Client: The target is a YCII-related domain-containing protein from Actinomycetes, possibly a single domain of it: MGNGPSTTEERPMKYVILIHSNPQPWGHPTGDYLPEFQALPAAERERITGDFERLLGEMQEKGELVTGEALGAPEAARLYRWESGRPVAADGPYSEAKEHLAGFFLIDVADRARAEEIAAVFAGPGETVELRPVMWPGGDDQ

The starting nanobody, numbered sequentially along its chain, is: DVQLVESGGGLVQPGGSLRLSCAASESIFRFLSMAWYRQGPGEQRELVAVITSGGRTKYADSVKGRFTISRDNAKNMVYLLMSNLRPEDTAVYYCNRKGNGPWGQGTQVTVSS

Predicted starting complex, target first:
């Protein structure tokens, strides 16, 4: 009887948002370099960009944005793989896939519905947004 | 702490130039469109110039051709280069993200002979 509320494992809900993209040439904001986004009417491009920027600002004000980065070109990547008992380095992108990780955000939100709302807004034409919960969100119960 | 700090204002003669600076304390601002606003005596705050995170710009008609907005995302800075200044450009100038946000103290620009 007295265990239910005090044993709640509800913690801040932390997710990483991974933005996979193929801007050509590689650049940020990725939409400027994606044919799918640039093919839209200017008013629609402004609406999509405005929604993203409004949401990002709101997230910052609410403390929902922990960190984020825009990444350089995949050609600048260096890979390290364990082979025969030691790490071996190689140049190049991790995958020969068309899309590569272009950026990420770590978010801390009240619930999953909020995380999904954010991810949906971040998903622009020509990109794939992956929403993945962190394994151990941590943090104090507050 | 103040998230945005404007500087570079001053007293100039008509036809003169000034360069305003805006220092942002948080890296999130490099993902956002940034803008300069101004408020003249007894007037409403008005949008002067906008720059997207990718560097595309828009200007109010009253300043087009005379003002240039720019940004340096590595330094988290936004600038407004004002040329051929006129008395009607006299105002407190504010930097902020496009749309909204807490306002700093601004920087005073006074154009007078």
């Amino acid at each position: 009887m007295g265990n239910g509320p005090s044993t709640t494992e509800e913690r801040p809900m932390k997710y990483v948002i991974l933005i996979h993209s193929n801007p050509q040439p590689w650049g940020h904001p990725t939409g400027d370099y994606l044919p799918e986004f640039q093919a839209l009417p200017a008013a629609e491009r402004e609406r999509i960009t405005g929604d993203f920027e409004r949401l990002l600002g709101e997230m910052q004000e609410k403390g929902e944005l922990v960190t984020g980065e825009a990444l350089g070109a995949p050609e600048a990547a260096r890979l390290y793989r364990w082979e025969s008992g030691r790490p071996v380095a190689a140049d190049g992108p991790y995958s020969e896939a068309k899309e590569h990780l272009a950026g990420f955000f770590l978010i801390d939100v009240a619930d999953r519905a909020r995380a999904e709302e954010i991810a949906a807004v971040f998903a622009g034409p020509g990109e794939t947004v992956e929403l993945r919960p962190v394994m151990w969100p941590g943090g104090d119960d507050q | 702490d103040v998230q945005l700090v404007e500087s570079g204002g001053g007293l100039v003669q008509p036809g003169g130039s000034l360069r305003l600076s805006c220092a942002a304390s948080e890296s999130i601002f490099r993902f956002l469109s940034m803008a300069w606003y101004r408020q003249g005596p007894g007037e409403q705050r008005e949008l002067v110039a906008v720059i997207t995170s990718g560097g595309r710009t828009k200007y109010a008609d009253s300043v087009k051709g005379r003002f240039t907005i720019s940004r340096d995302n590595a330094k988290n800075m936004v600038y407004l280069l004002m040329s051929n200044l006129r008395p009607e450009d006299t105002a407190v100038y504010y930097c902020n993200r496009k749309g909204n946000g807490p306002w700093g103290q601004g920087t005073q620009v006074t154009v007078s002979s």

Consultant: All structures and outcomes here are computational predictions, and real binding may differ.

Client: What does F31K do in the nanobody's CDR1?

Consultant: It ranks far worse than the start, our reference. F31 rests against target L56, G68, E69 and F105, while lysine yields no reliable pose. Its charge probably suits this partly hydrophobic patch poorly.

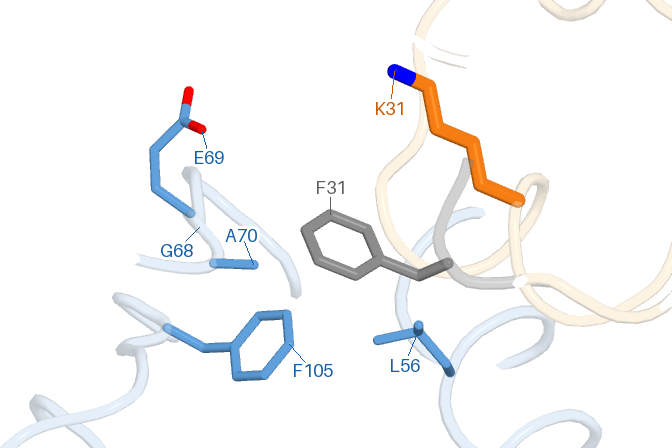
F31K overlaid on the reference pose near L56, E69 and F105, with the old side chain gray, the new orange and target residues blue. Here and below, any dashes link polar atoms that lie close in one sampled model; the text goes by what most predictions agree on, which may be fewer bonds.

Client: And S33Y, in the same loop?

Consultant: This variant is predicted to bind far worse. S33 hydrogen-bonds to target E53 through both backbone and side chain. Tyrosine leaves the pose uncertain, perhaps because its ring cannot fit there.

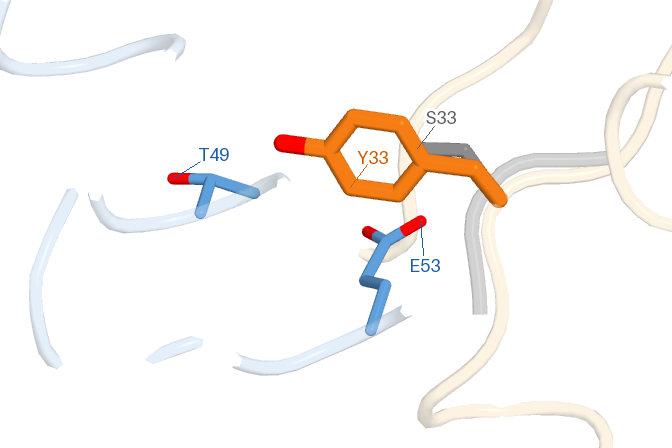
S33Y overlaid on the reference pose, with target T49 and E53.

Client: What about S53L in CDR2?

Consultant: It ranks about level with the reference, so serine stays. Serine only grazes target P29, and leucine packs against it without evident benefit.

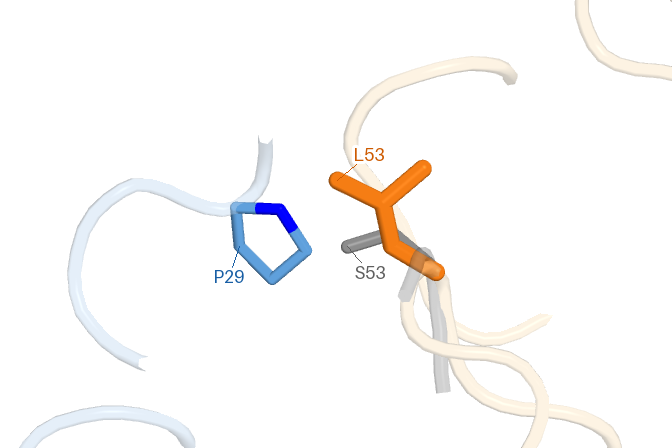
S53L beside target P29.

Client: K98R in CDR3?

Consultant: Predicted binding is essentially unchanged. Lysine has no consistent partner here, whereas arginine forms a salt bridge with target E46. An added ion pair need not help, and the edit is dropped.

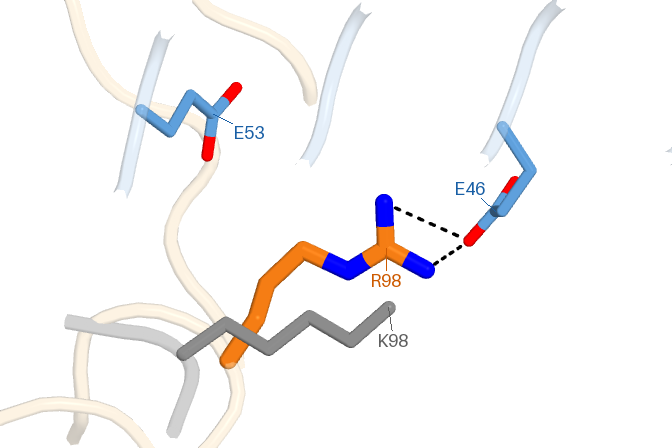
K98R with target E46 and E53.

Client: How does L32I fare in CDR1?

Consultant: It is far superior by the score and becomes the reference. Leucine contacts target E53 and L56, isoleucine only E53. Nearby, binder S27 and I28 gain hydrogen bonds to target Q60, while I28 leaves target L65. Branching closer to the backbone may settle the loop into a more favorable position.

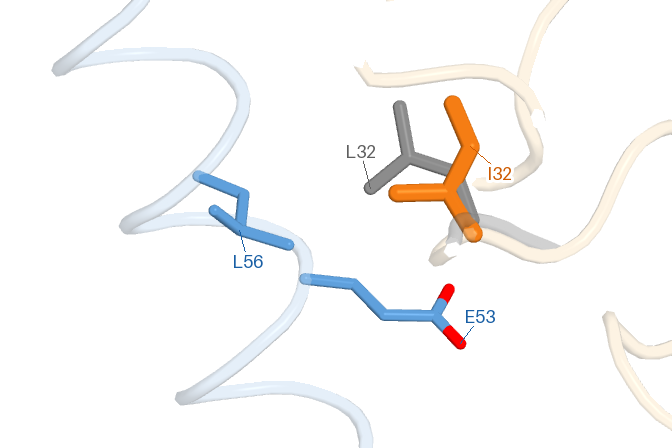
L32I with target E53 and L56.

Client: With I32 in place, what does S33G do?

Consultant: It is predicted to diminish binding. Glycine keeps the backbone hydrogen bond to target E53 but loses the side-chain one, suggesting that serine's hydroxyl contributes.

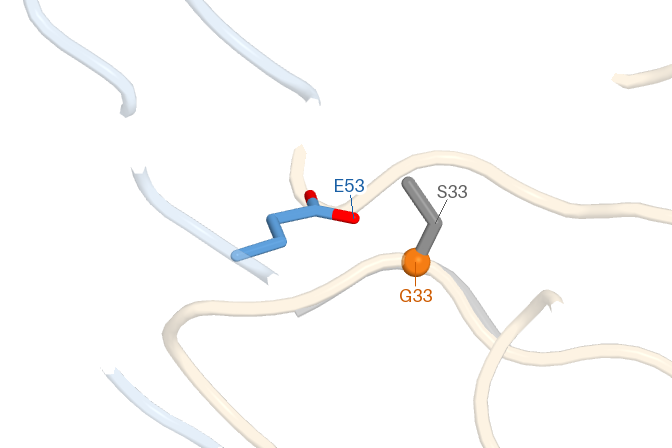
S33G beside target E53.

Client: And I32N?

Consultant: The variant ranks far worse. Isoleucine lies against target E53, but with asparagine no dependable pose emerges. Despite that acidic neighbor, the position seems to need a nonpolar side chain.

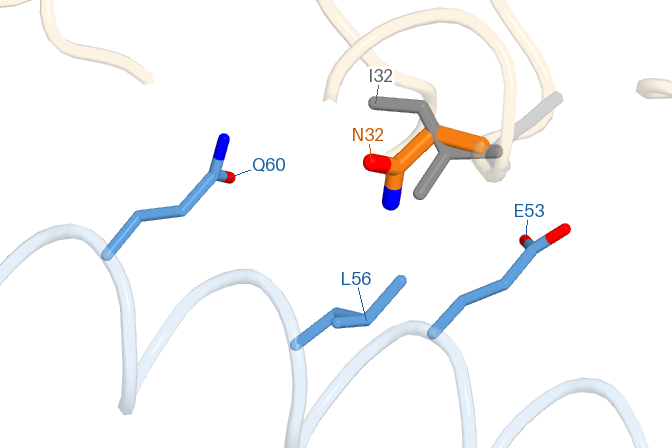
I32N with target E53, L56 and Q60.

Client: What happens with R97H in CDR3?

Consultant: It is predicted to destabilize the complex greatly. R97 lies over target G57 and forms a salt bridge with E61 on the same helix. Histidine, shorter and mostly neutral, probably cannot replace it, and the pose becomes uncertain.

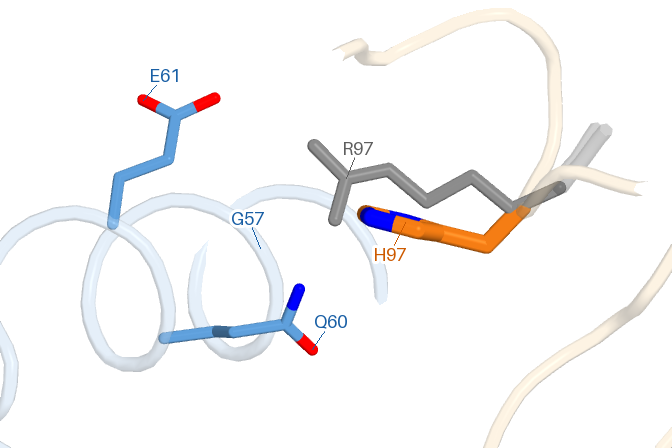
R97H with target G57, Q60 and E61.

Client: G54Y in CDR2?

Consultant: That is far inferior by the score. Glycine just brushes the target loop at H28 and P29, and tyrosine gives no credible pose. Crowding or backbone strain could be responsible; such light contacts do not settle it.

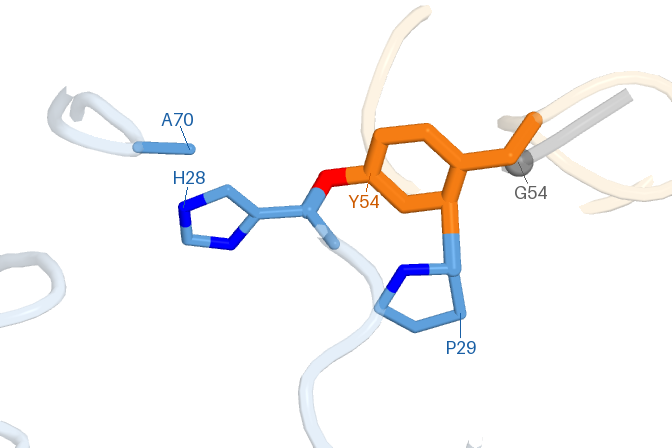
G54Y with target H28, P29 and A70.

Client: What about R97S?

Consultant: It too is predicted to bind far worse, with no reliable placement. Serine lacks the length and charge that arginine uses to cover target G57 and pair with E61.

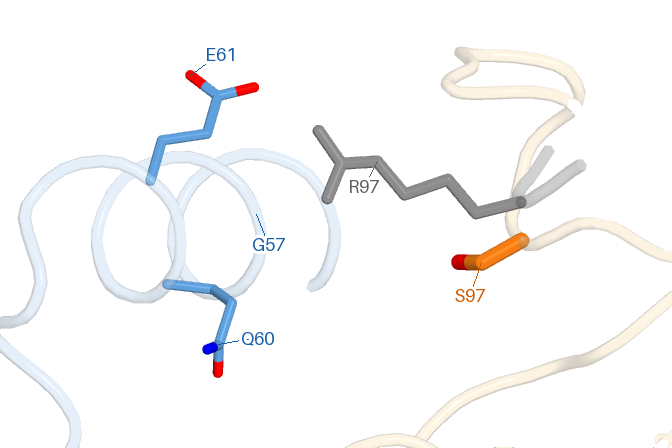
R97S with target G57, Q60 and E61.

Client: And I28V in CDR1?

Consultant: It ranks far worse. Valine still contacts target L56 and Q60 and adds L65, but the hydrogen bonds from binder positions 27 and 28 to Q60 vanish, with binder E26 now leaning on it. Removing one carbon apparently shifts the loop.

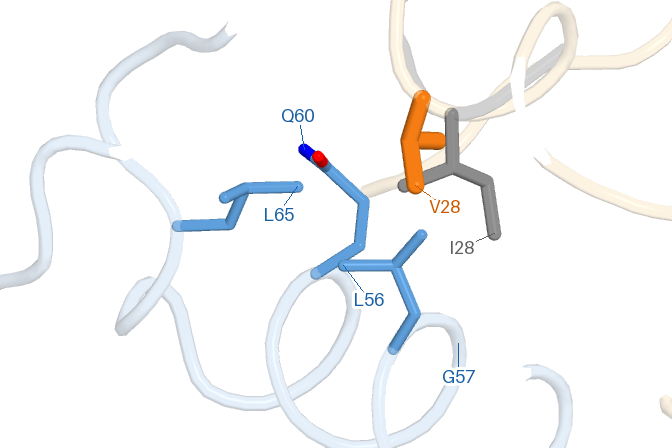
I28V with target L56, Q60 and L65.

Client: How about F31E?

Consultant: A large loss of binding is predicted. The ring's contacts with target L56, G68, E69, A70 and F105 give way to an uncertain pose. Both charges fare badly here, suggesting that hydrophobic packing is what matters.

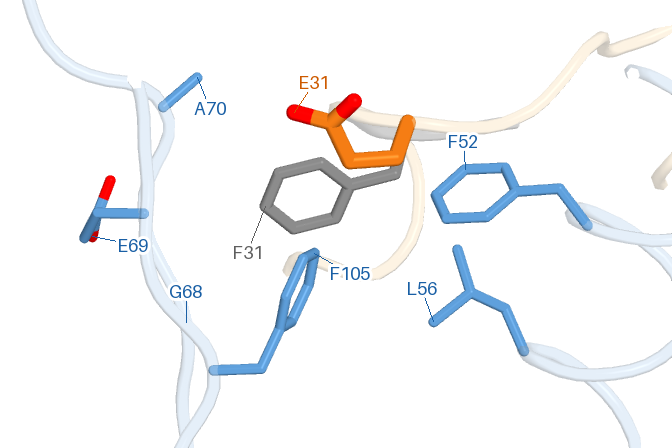
F31E overlaid on the reference pose, with target L56, E69 and F105.

Client: S27H, also in CDR1?

Consultant: It is inferior by the score. Histidine trades serine's hydrogen bonds with target Q60 for one to the backbone of target G68. Binder I28 also loses its bond to Q60, and F31 slips off target L56. The new bond and added packing by binder E26 and I28 apparently do not compensate.

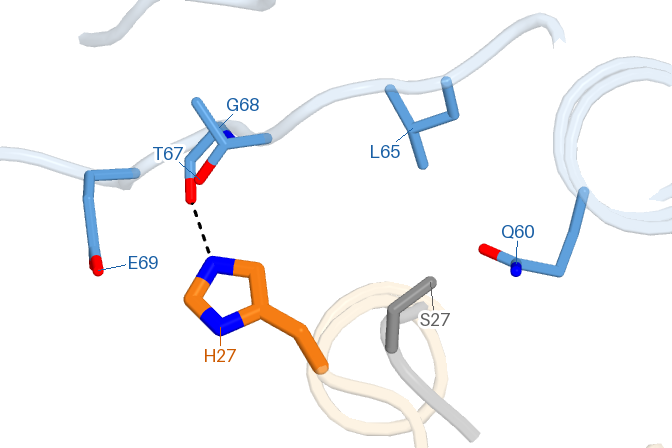
S27H with target Q60, L65 and G68.

Client: What does R97K do?

Consultant: It ranks worse, though less severely than histidine or serine. Lysine keeps the salt bridge to target E61 but loses the G57 contact, and the CDR1 hydrogen bonds to target Q60 disappear. Charge seems to do part of the job, and arginine's broad, flat tip the rest.

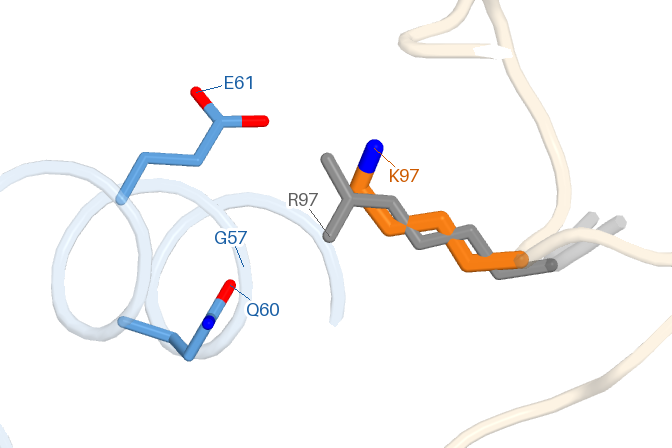
R97K with target G57, Q60 and E61.

Client: And G99Y in CDR3?

Consultant: It is predicted to boost binding and becomes the reference, alongside I32. Glycine has no lasting contact, whereas tyrosine lies along a target helix at E46, G50, E53 and R54 and hydrogen-bonds to E46. The ring likely covers unused surface. Binder R30 also gains a hydrogen bond to target G68's backbone, and binder R56 packs against target D32.

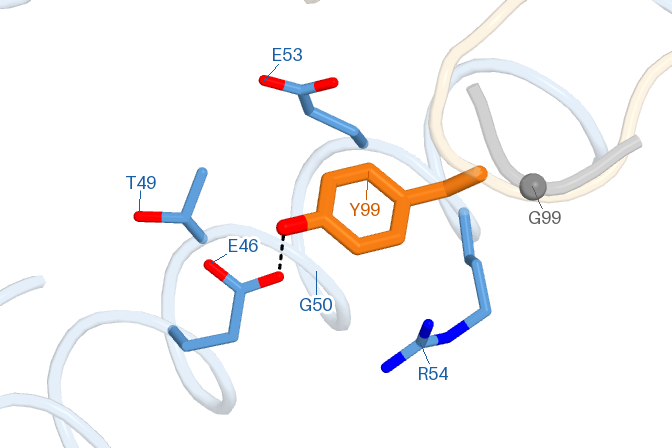
G99Y with target E46, G50, E53 and R54.

Client: What about I28S on that design?

Consultant: The variant is predicted to bind worse. Serine keeps the backbone hydrogen bond to target Q60 but gives up isoleucine's packing against L56 and Q60, and binder R30 loses its bond to target G68. As with valine, a smaller side chain seems to support the loop less well.

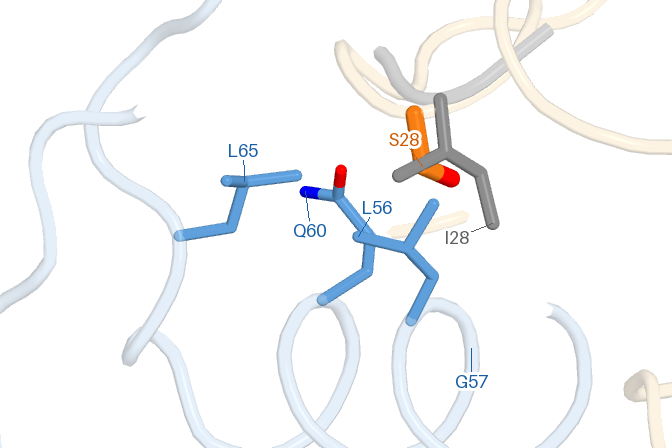
I28S with target L56, Q60 and L65.

Client: And Y99P?

Consultant: It is predicted to destabilize the complex. Of tyrosine's target partners, proline keeps only R54, and the CDR1 hydrogen bonds to target Q60 go too. Losing the ring and hydroxyl probably weakens the modelled hold on the helix.

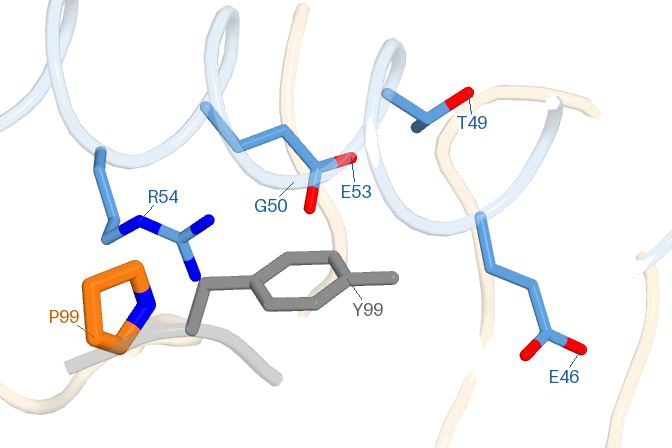
Y99P with target E46, G50, E53 and R54.

Client: Which design is best overall?

Consultant: The one carrying L32I and G99Y. It ranks far better than the start and has a confidently predicted interface: DVQLVESGGGLVQPGGSLRLSCAASESIFRFISMAWYRQGPGEQRELVAVITSGGRTKYADSVKGRFTISRDNAKNMVYLLMSNLRPEDTAVYYCNRKYNGPWGQGTQVTVSS

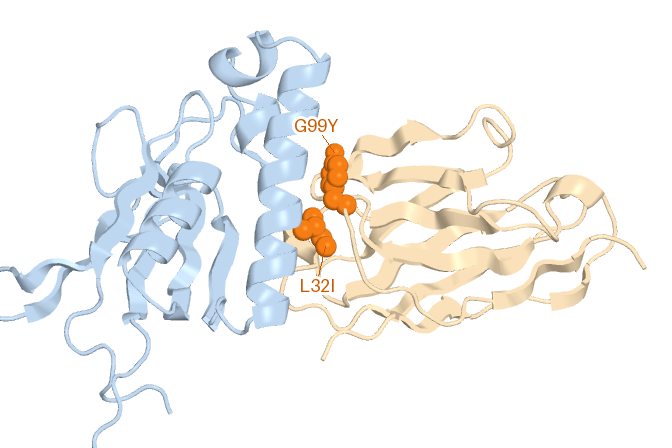
The final complex, target pale blue and binder pale orange, with side chains that differ from the start as orange spheres.

Client: So what does this target want from a binder?

Consultant: The predictions favor CDR1 and CDR3 gripping the target's helical face from E46 to E61. In CDR1, they favor hydrophobic side chains of particular shapes: I28 against target L56 and Q60, F31 against target L56, E69 and F105, and I32 against target E53. Small hydroxyl-bearing S27 and S33 supply hydrogen bonds to target Q60 and E53, respectively.

In CDR3, they favor arginine at 97 for target G57 and E61, and tyrosine at 99 along the helix. Binder R30, R56 and K98 add modelled salt bridges to target E69, D32 and E46, though their individual worth is not established.

They disfavor charge at binder position 31, a polar amide at 32, smaller residues at 28 or 97, glycine at 33, proline at 99, and rings at 27, 33 or 54. Extra contacts from leucine at 53 or arginine at 98 bring no predicted gain, while losing CDR1's hydrogen bonds to target Q60 repeatedly accompanies a worse ranking.